Tuning a nanobody against a CdiI immunity protein

The binder covers a patch of helices and loops on a CdiI immunity protein domain-containing protein from Kribbella, where hydrophobic side chains lie among charged ones. Nothing here is measured in a lab: every structure and outcome is a computer prediction.

Target: MGPTDVVGEWEDFVESCTEGYLDDIYEFNNDLDIRALIERLLNDRNLARFQQMGWVRAQVSEVDEKYRAILRPEIDRPTRPWWEARLPRLAGAELAEEFRLRYGVEVEVVND

Starting nanobody: EVQLVESGGGLVQAGGSLRLSCVASGIGSNIYALAWYRQPPGNERDWVATIFYGEQFYADSVKGRFTVSRDNAKNTLYLQMNSLEPEDTATYYCWDLFLEIWGQGTLVTVSS

A model of the two together, with the target as the first chain:
Amino acid sequence: MGPTDVVGEWEDFVESCTEGYLDDIYEFNNDLDIRALIERLLNDRNLARFQQMGWVRAQVSEVDEKYRAILRPEIDRPTRPWWEARLPRLAGAELAEEFRLRYGVEVEVVND
Amino acid sequence: EVQLVESGGGLVQAGGSLRLSCVASGIGSNIYALAWYRQPPGNERDWVATIFYGEQFYADSVKGRFTVSRDNAKNTLYLQMNSLEPEDTATYYCWDLFLEIWGQGTLVTVSS
């Protein structure tokens, strides 16, 4: 029983954010949607009885803790789920500028 | 506006086979996480099967008889139904797990 590809995609995104996500806001939000899909999977009661789901939940929880650790302490989007409510502390120049323009939020910028 | 369109339903004798299709269309559509449900006449909608990335899950009542698959090039999910029984008579629906949208359904009637 191995992880699903979707948990790997979430982990890859979190690693990218740890280093400073380099793509634009549209790609950033698209990648964030992976976590929303995982949430749908984890809450699907038809799938709850399958043994693999326990493993998926545990793996997602580990990656979630890594993401929480790199988020800004402020809640910038309070009506959104937790992974969307706080923004990462570090970003590439383009994403950082979009955070400033769209949300009024300053984050640390990684060099190009 | 993403749409799901089911097809392939019809009248079949008990013991027979049918293959249903669910075509996803529209900007933003994908087939990473889709499910089949069915609604027997006068009854509630029941879960049949889910495909989630590389994993497949089946309700006990169809396991071993039904198989899901997808064709990424055609953005299509299939349900291969073998050894059909009169109890399989229902309108079959495709469901997008992420977008939470239904198709319009395709009727399968299994005669004894």

Numbering is sequential along each chain, not an antibody scheme. Every substitution is in the binder and is made on the current lead, the best design so far.

1. In the binder's CDR2 loop, Phe52 rests against target Val6, Leu37 and Leu41. Should we worry about Phe52Trp? No, predicted binding is about the same, so the starting design stays. Tryptophan gives up target Leu37 but reaches Met53 and Val56, probably an even trade of hydrophobic contacts.

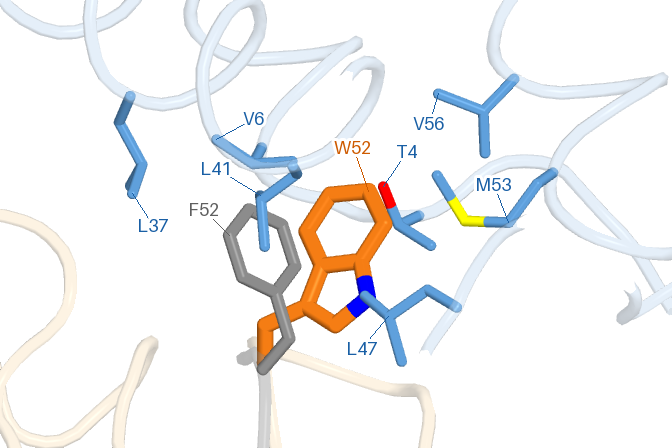
Phe52Trp near target Val6, Leu37, Leu41 and Met53, with the old side chain gray, the new one orange and target residues blue. Here and below, any dashes link polar atoms that lie close in one sampled model; a bond that most other predictions lack is treated as absent in the text.

2. Neighbouring Tyr53 touches target Asp5, Val6 and Leu37. Does Tyr53Phe retain, exceed or fall short of the current lead's binding? It is predicted to fall short. The ring loses target Asp5, and binder Ala33 loses target Leu37. Tyrosine's hydroxyl may suit this partly polar edge.

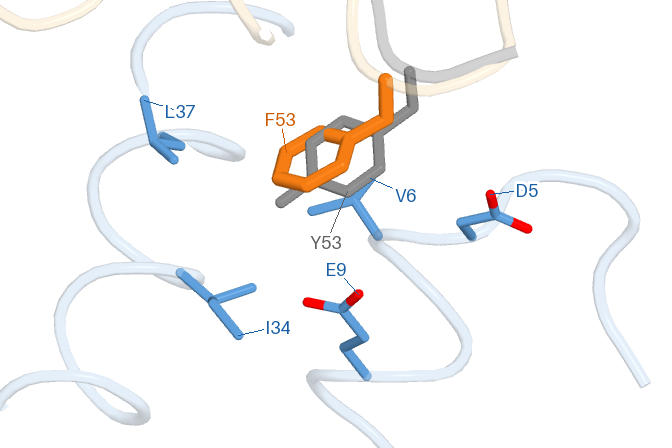
Tyr53Phe beside target Asp5, Val6 and Leu37.

3. Tyr53Gln replaces the same tyrosine, while Phe57Trp enlarges a CDR2 ring lying on target Leu47 and Phe50. How does this mutant compare? Its modelled binding is worse. The binder shifts: Gln53 meets target Asp5 and Val7, Trp57 adds target Gln52 and Met53, and binder Ala33 and Phe52 leave target Leu37. New contacts elsewhere apparently fail to compensate, and either substitution could be responsible.

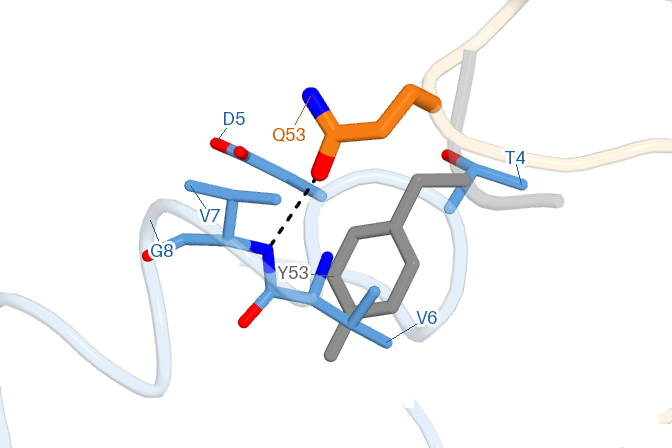
Tyr53Gln near target Asp5, Val6 and Val7, with the old binder laid onto the new pose.

4. Glu55, also in CDR2, leans on target Gln52. Is binding tighter, looser or the same with Glu55Leu? Tighter, by prediction, and this mutant becomes the current lead. Leucine only grazes target Gln52 and Val56, so its contacts explain little. Removing a charge near a hydrophobic patch may help.

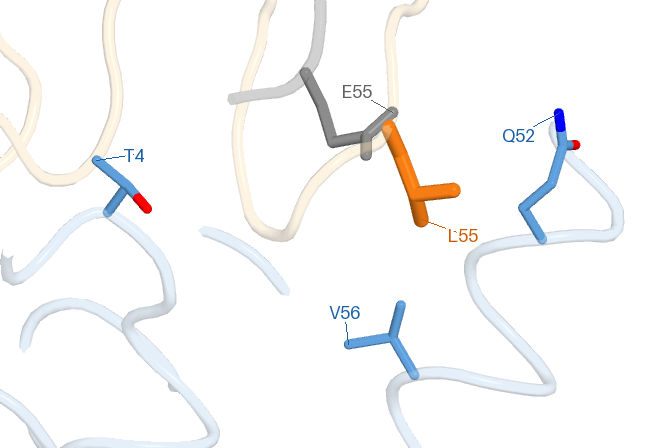
Glu55Leu near target Gln52 and Val56.

5. Binder Phe52 now touches target Leu41 and Met53. In CDR3, Phe98 covers target Asp33, Ile34 and Leu37 and has a backbone hydrogen bond with target Arg40. How do Phe52Leu and Phe98Leu alter recognition? It is predicted to worsen. Leu52 reaches target Val6, Leu37 and Leu41, while Leu98 loses Ile34 and the hydrogen bond. The loss at 98 is a plausible cause, though not isolated.

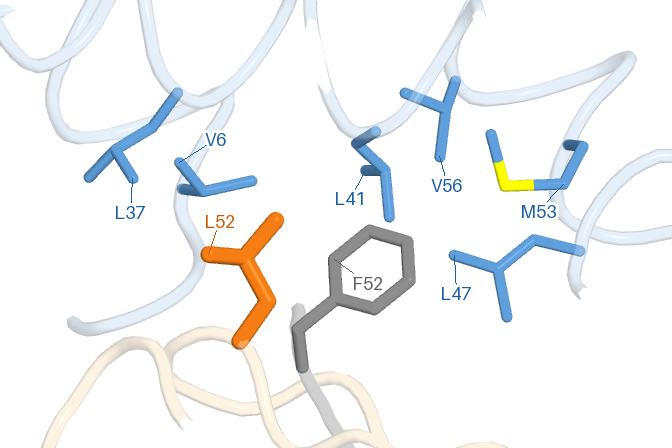
Phe52Leu among target Val6, Leu37, Leu41 and Met53.

6. Phe52Asp replaces the ring on target Leu41 and Met53, and Glu100Asp shortens a CDR3 residue salt-bridged to target Arg40. Is there cause for concern? Yes, predicted binding is far worse, and the binder cannot be placed reliably. Burying a carboxylate among hydrophobic residues is probably costly, though Asp100 may contribute.

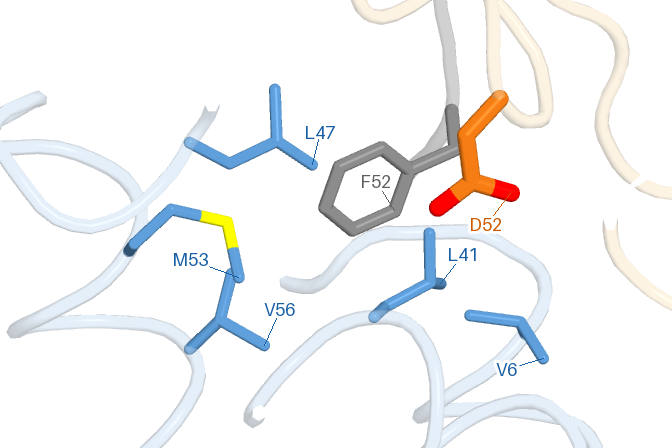
Phe52Asp near target Val6, Leu41 and Met53.

7. In the current lead, Phe57 spans target Leu47, Phe50, Gln52 and Met53, and Phe98 covers target Asp33, Ile34 and Leu37. Do Phe57Val and Phe98Gln match, beat or trail it? They are expected to trail it badly. Val57 keeps only target Phe50, and Gln98 only Leu37, without the backbone hydrogen bond. Thinner packing at both sites likely explains the drop.

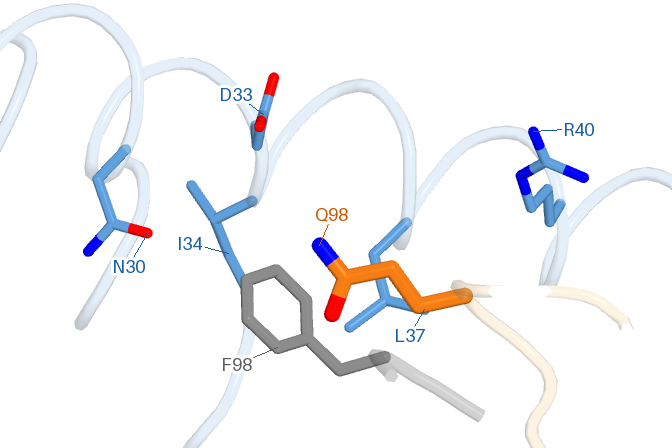
Phe98Gln beside target Asp33, Ile34, Leu37 and Arg40.

8. Phe57Leu and Phe98Tyr replace the same two rings. How does this mutant compare with the current lead? It is predicted to bind comparably and is not carried forward. Leu57 holds target Leu47, Phe50 and Met53, while Tyr98 keeps Asp33, Leu37 and the backbone bond to Arg40. Enough of the packing seems to survive.

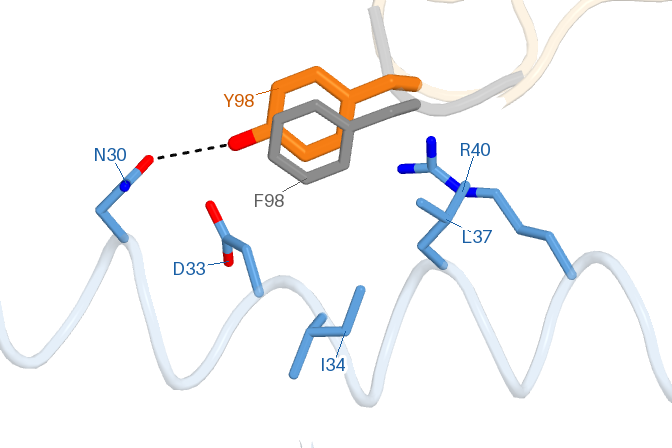
Phe98Tyr beside target Asp33, Leu37 and Arg40.

9. Phe57Met puts a flexible chain in place of the ring on target Leu47 and Phe50, and Glu100Trp replaces the salt-bridge partner of target Arg40. Tighter, looser or the same? Far looser, in the prediction. No dependable binding position emerges, so contacts cannot divide the blame.

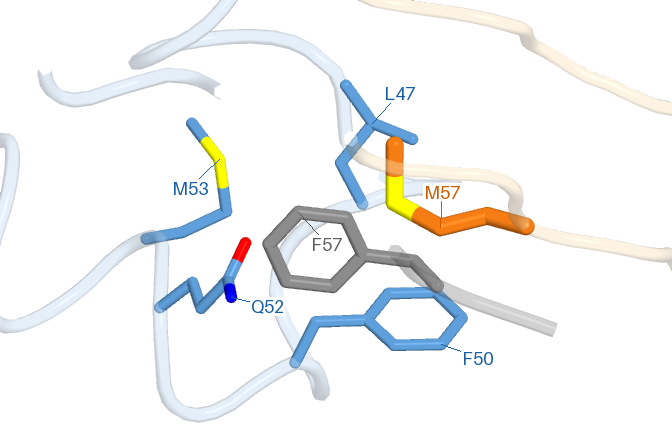
Phe57Met near target Leu47, Phe50, Gln52 and Met53.

10. Phe57Asp brings a charge to the site on target Leu47 and Phe50, and Phe98Tyr adds a hydroxyl to the ring by target Leu37. What happens to recognition? Computed recognition worsens greatly, with no trustworthy placement. Since Tyr98 is tolerated in mutant 8, suspicion falls on the aspartate facing hydrophobic surface.

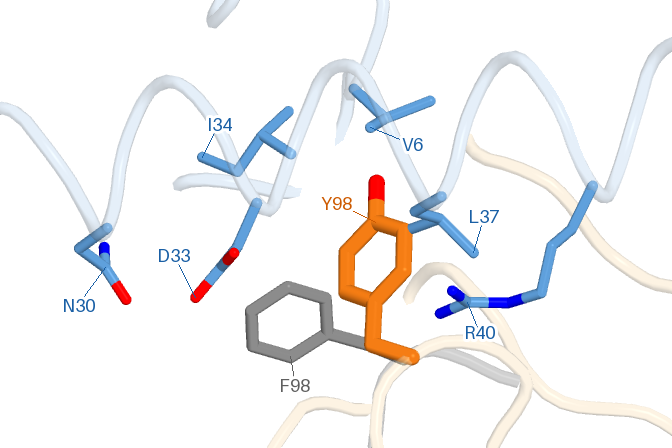
Phe98Tyr near target Asp33, Leu37 and Arg40, with the mutant laid onto the earlier design's pose.

11. Thr50 in CDR2 touches target Leu47. Leu97 in CDR3 touches target Leu41 and has a backbone hydrogen bond with target Arg40. Should Thr50Glu with Leu97Gln worry us? Yes, binding is predicted to worsen. Glu50 keeps target Leu47 but sits near the like charge of Asp44. Gln97 only brushes the target, and binder residues 97 and 98 both lose their backbone bonds. Repulsion and lost contact may each matter.

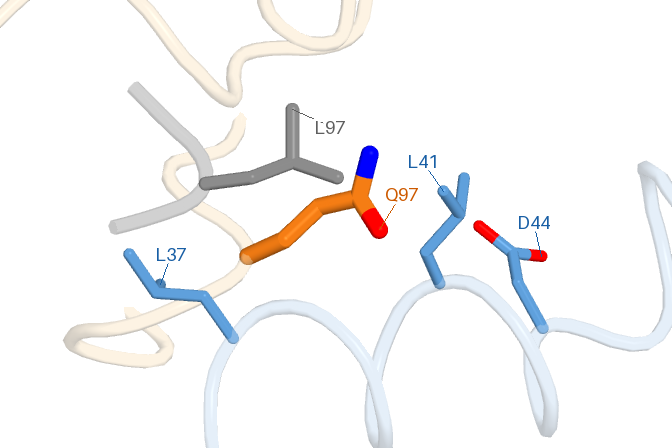
Leu97Gln near target Leu37, Leu41 and Asp44.

12. Phe57Met now comes alone, replacing the ring on target Leu47, Phe50, Gln52 and Met53. Does it retain, exceed or fall short of the current lead's binding? It falls far short in the prediction, so it could by itself account for mutant 9. Methionine loses only target Gln52, just as Leu57 does in mutant 8, so the contacts do not explain the drop. Its greater flexibility may be a liability.

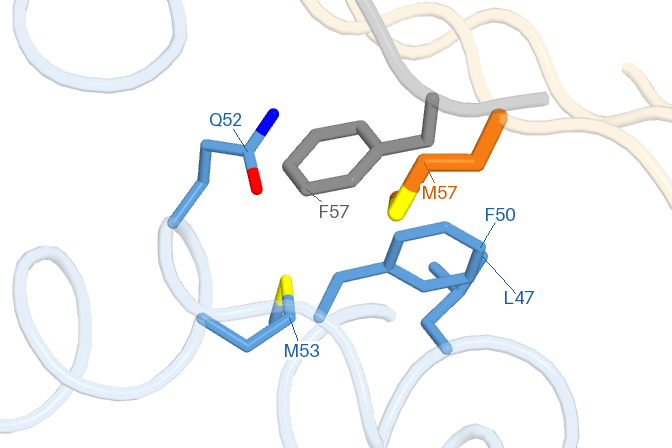
Phe57Met alone, beside target Leu47, Phe50, Gln52 and Met53.

13. In the current lead, Tyr53 touches target Asp5, Val7 and Trp55, and Phe98 covers target Asp33, Ile34 and Leu37. How does the binder fare following Tyr53Thr and Phe98Ile? It is expected to bind worse. Thr53 hydrogen-bonds to target Asp5 but loses the ring's packing, and Ile98 keeps only target Leu37. One new bond apparently cannot make up for two rings.

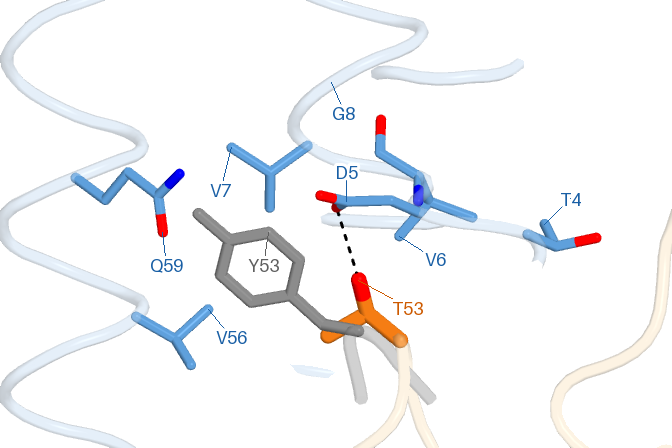
Tyr53Thr near target Asp5, Val6 and Val7.

14. Tyr58Ser trims a binder residue that skims target Arg49 and Phe50, and Glu100Arg reverses the charge paired with target Arg40. What is the verdict? Predicted binding is about the same, and the current lead stays. Ser58 still skims the target. Arg100 lies against target Arg40 despite their like charges, and binder Phe98 loses its backbone bond. Neither that bond nor the salt bridge seems essential.

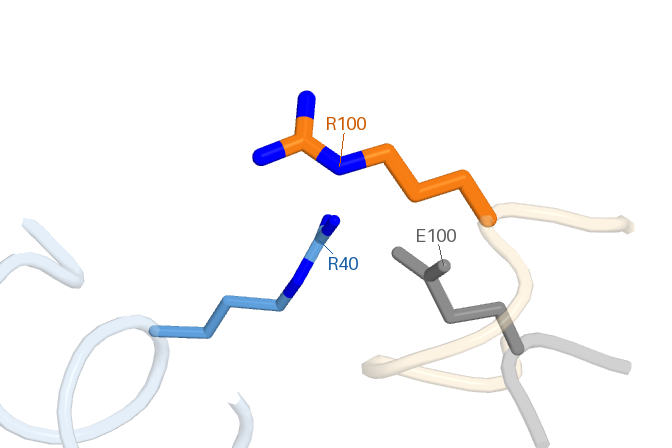
Glu100Arg beside target Arg40.

15. Gly54 in CDR2 has no lasting target contact, while Leu97 touches target Leu41 and bonds through its backbone to target Arg40. How do Gly54Asp and Leu97Tyr change recognition? It is predicted to improve, making this the current lead. Asp54 meets target Thr4 and hydrogen-bonds to Asp5's backbone, despite the nearby like charge. Tyr97 keeps the Arg40 bond and adds one to target Asp44, and binder Tyr53 reaches target Glu9. The added polar contacts probably help, but neither substitution can claim sole credit.

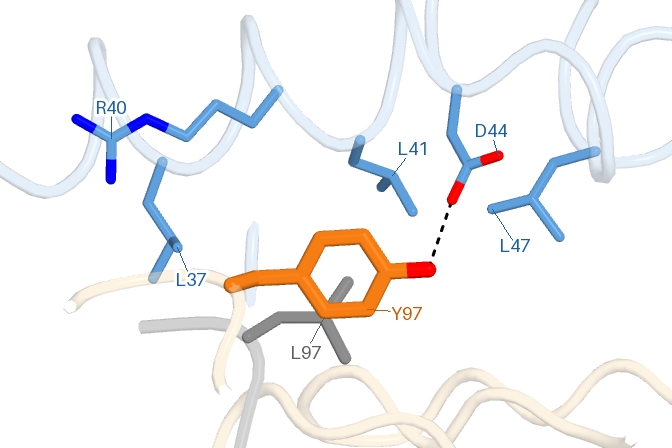
Leu97Tyr near target Arg40, Leu41 and Asp44.

16. Ile31 in CDR1 makes no steady target contact, and Phe52 now lies on target Val6, Leu37 and Leu41. Should we worry about Ile31Arg with Phe52Leu? No, they are predicted to enhance binding, and both are kept. Leu52 touches target Val6, Leu41 and Met53, binder Tyr97 gains target Leu41, and binder Asp54 loses both its bond to and its repulsion from target Asp5. Arg31 has no steady contact either, though its charge may suit this acidic target. Repacking is another possibility, and the two substitutions are not separated.

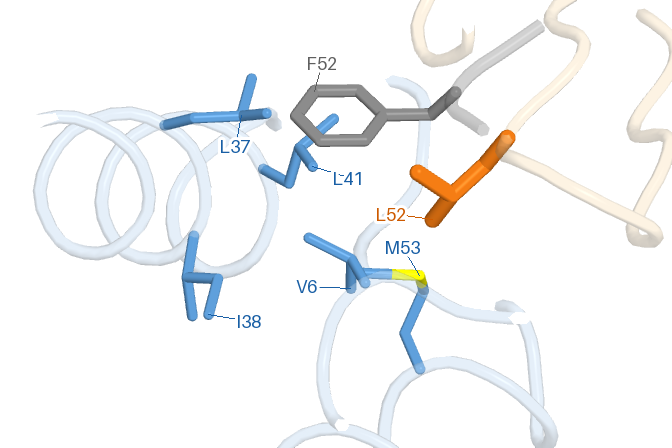
Phe52Leu among target Val6, Leu37, Leu41 and Met53.

The best design overall is mutant 16, carrying Ile31Arg, Phe52Leu, Gly54Asp, Glu55Leu and Leu97Tyr. It is predicted to bind far better than the start, with a confidently modelled interface.

Final nanobody: EVQLVESGGGLVQAGGSLRLSCVASGIGSNRYALAWYRQPPGNERDWVATILYDLQFYADSVKGRFTVSRDNAKNTLYLQMNSLEPEDTATYYCWDYFLEIWGQGTLVTVSS

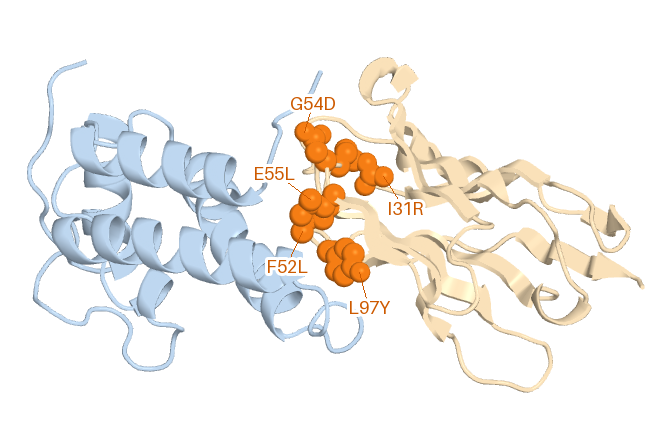
The whole final complex, with the target pale blue, the binder pale orange and side chains that differ from the start as orange spheres.

For this target, the predictions favor a hydrophobic centre with polar contacts around it. Binder position 52 suits leucine or an aromatic ring against target Val6 and Leu41. Position 57 is best left as phenylalanine over target Leu47 and Phe50, and 98 as an aromatic ring over target Leu37, although Leu57 with Tyr98 is tolerated. At the edges, the predictions favor Tyr53 by target Asp5 and Glu9, leucine over glutamate at 55, and Tyr97 by target Arg40 and Leu41, the last seen only together with Asp54. Binder Trp47 and Asp60 also hold the target, but go untested, while the Glu100 salt bridge appears negotiable.

The predictions argue against methionine at 57 and against replacing Tyr53. Less directly, since the evidence comes from paired substitutions, they discourage aspartate at 52 or 57, valine at 57, non-aromatic residues at 98, and glutamate at 50 or glutamine at 97 near target Asp44.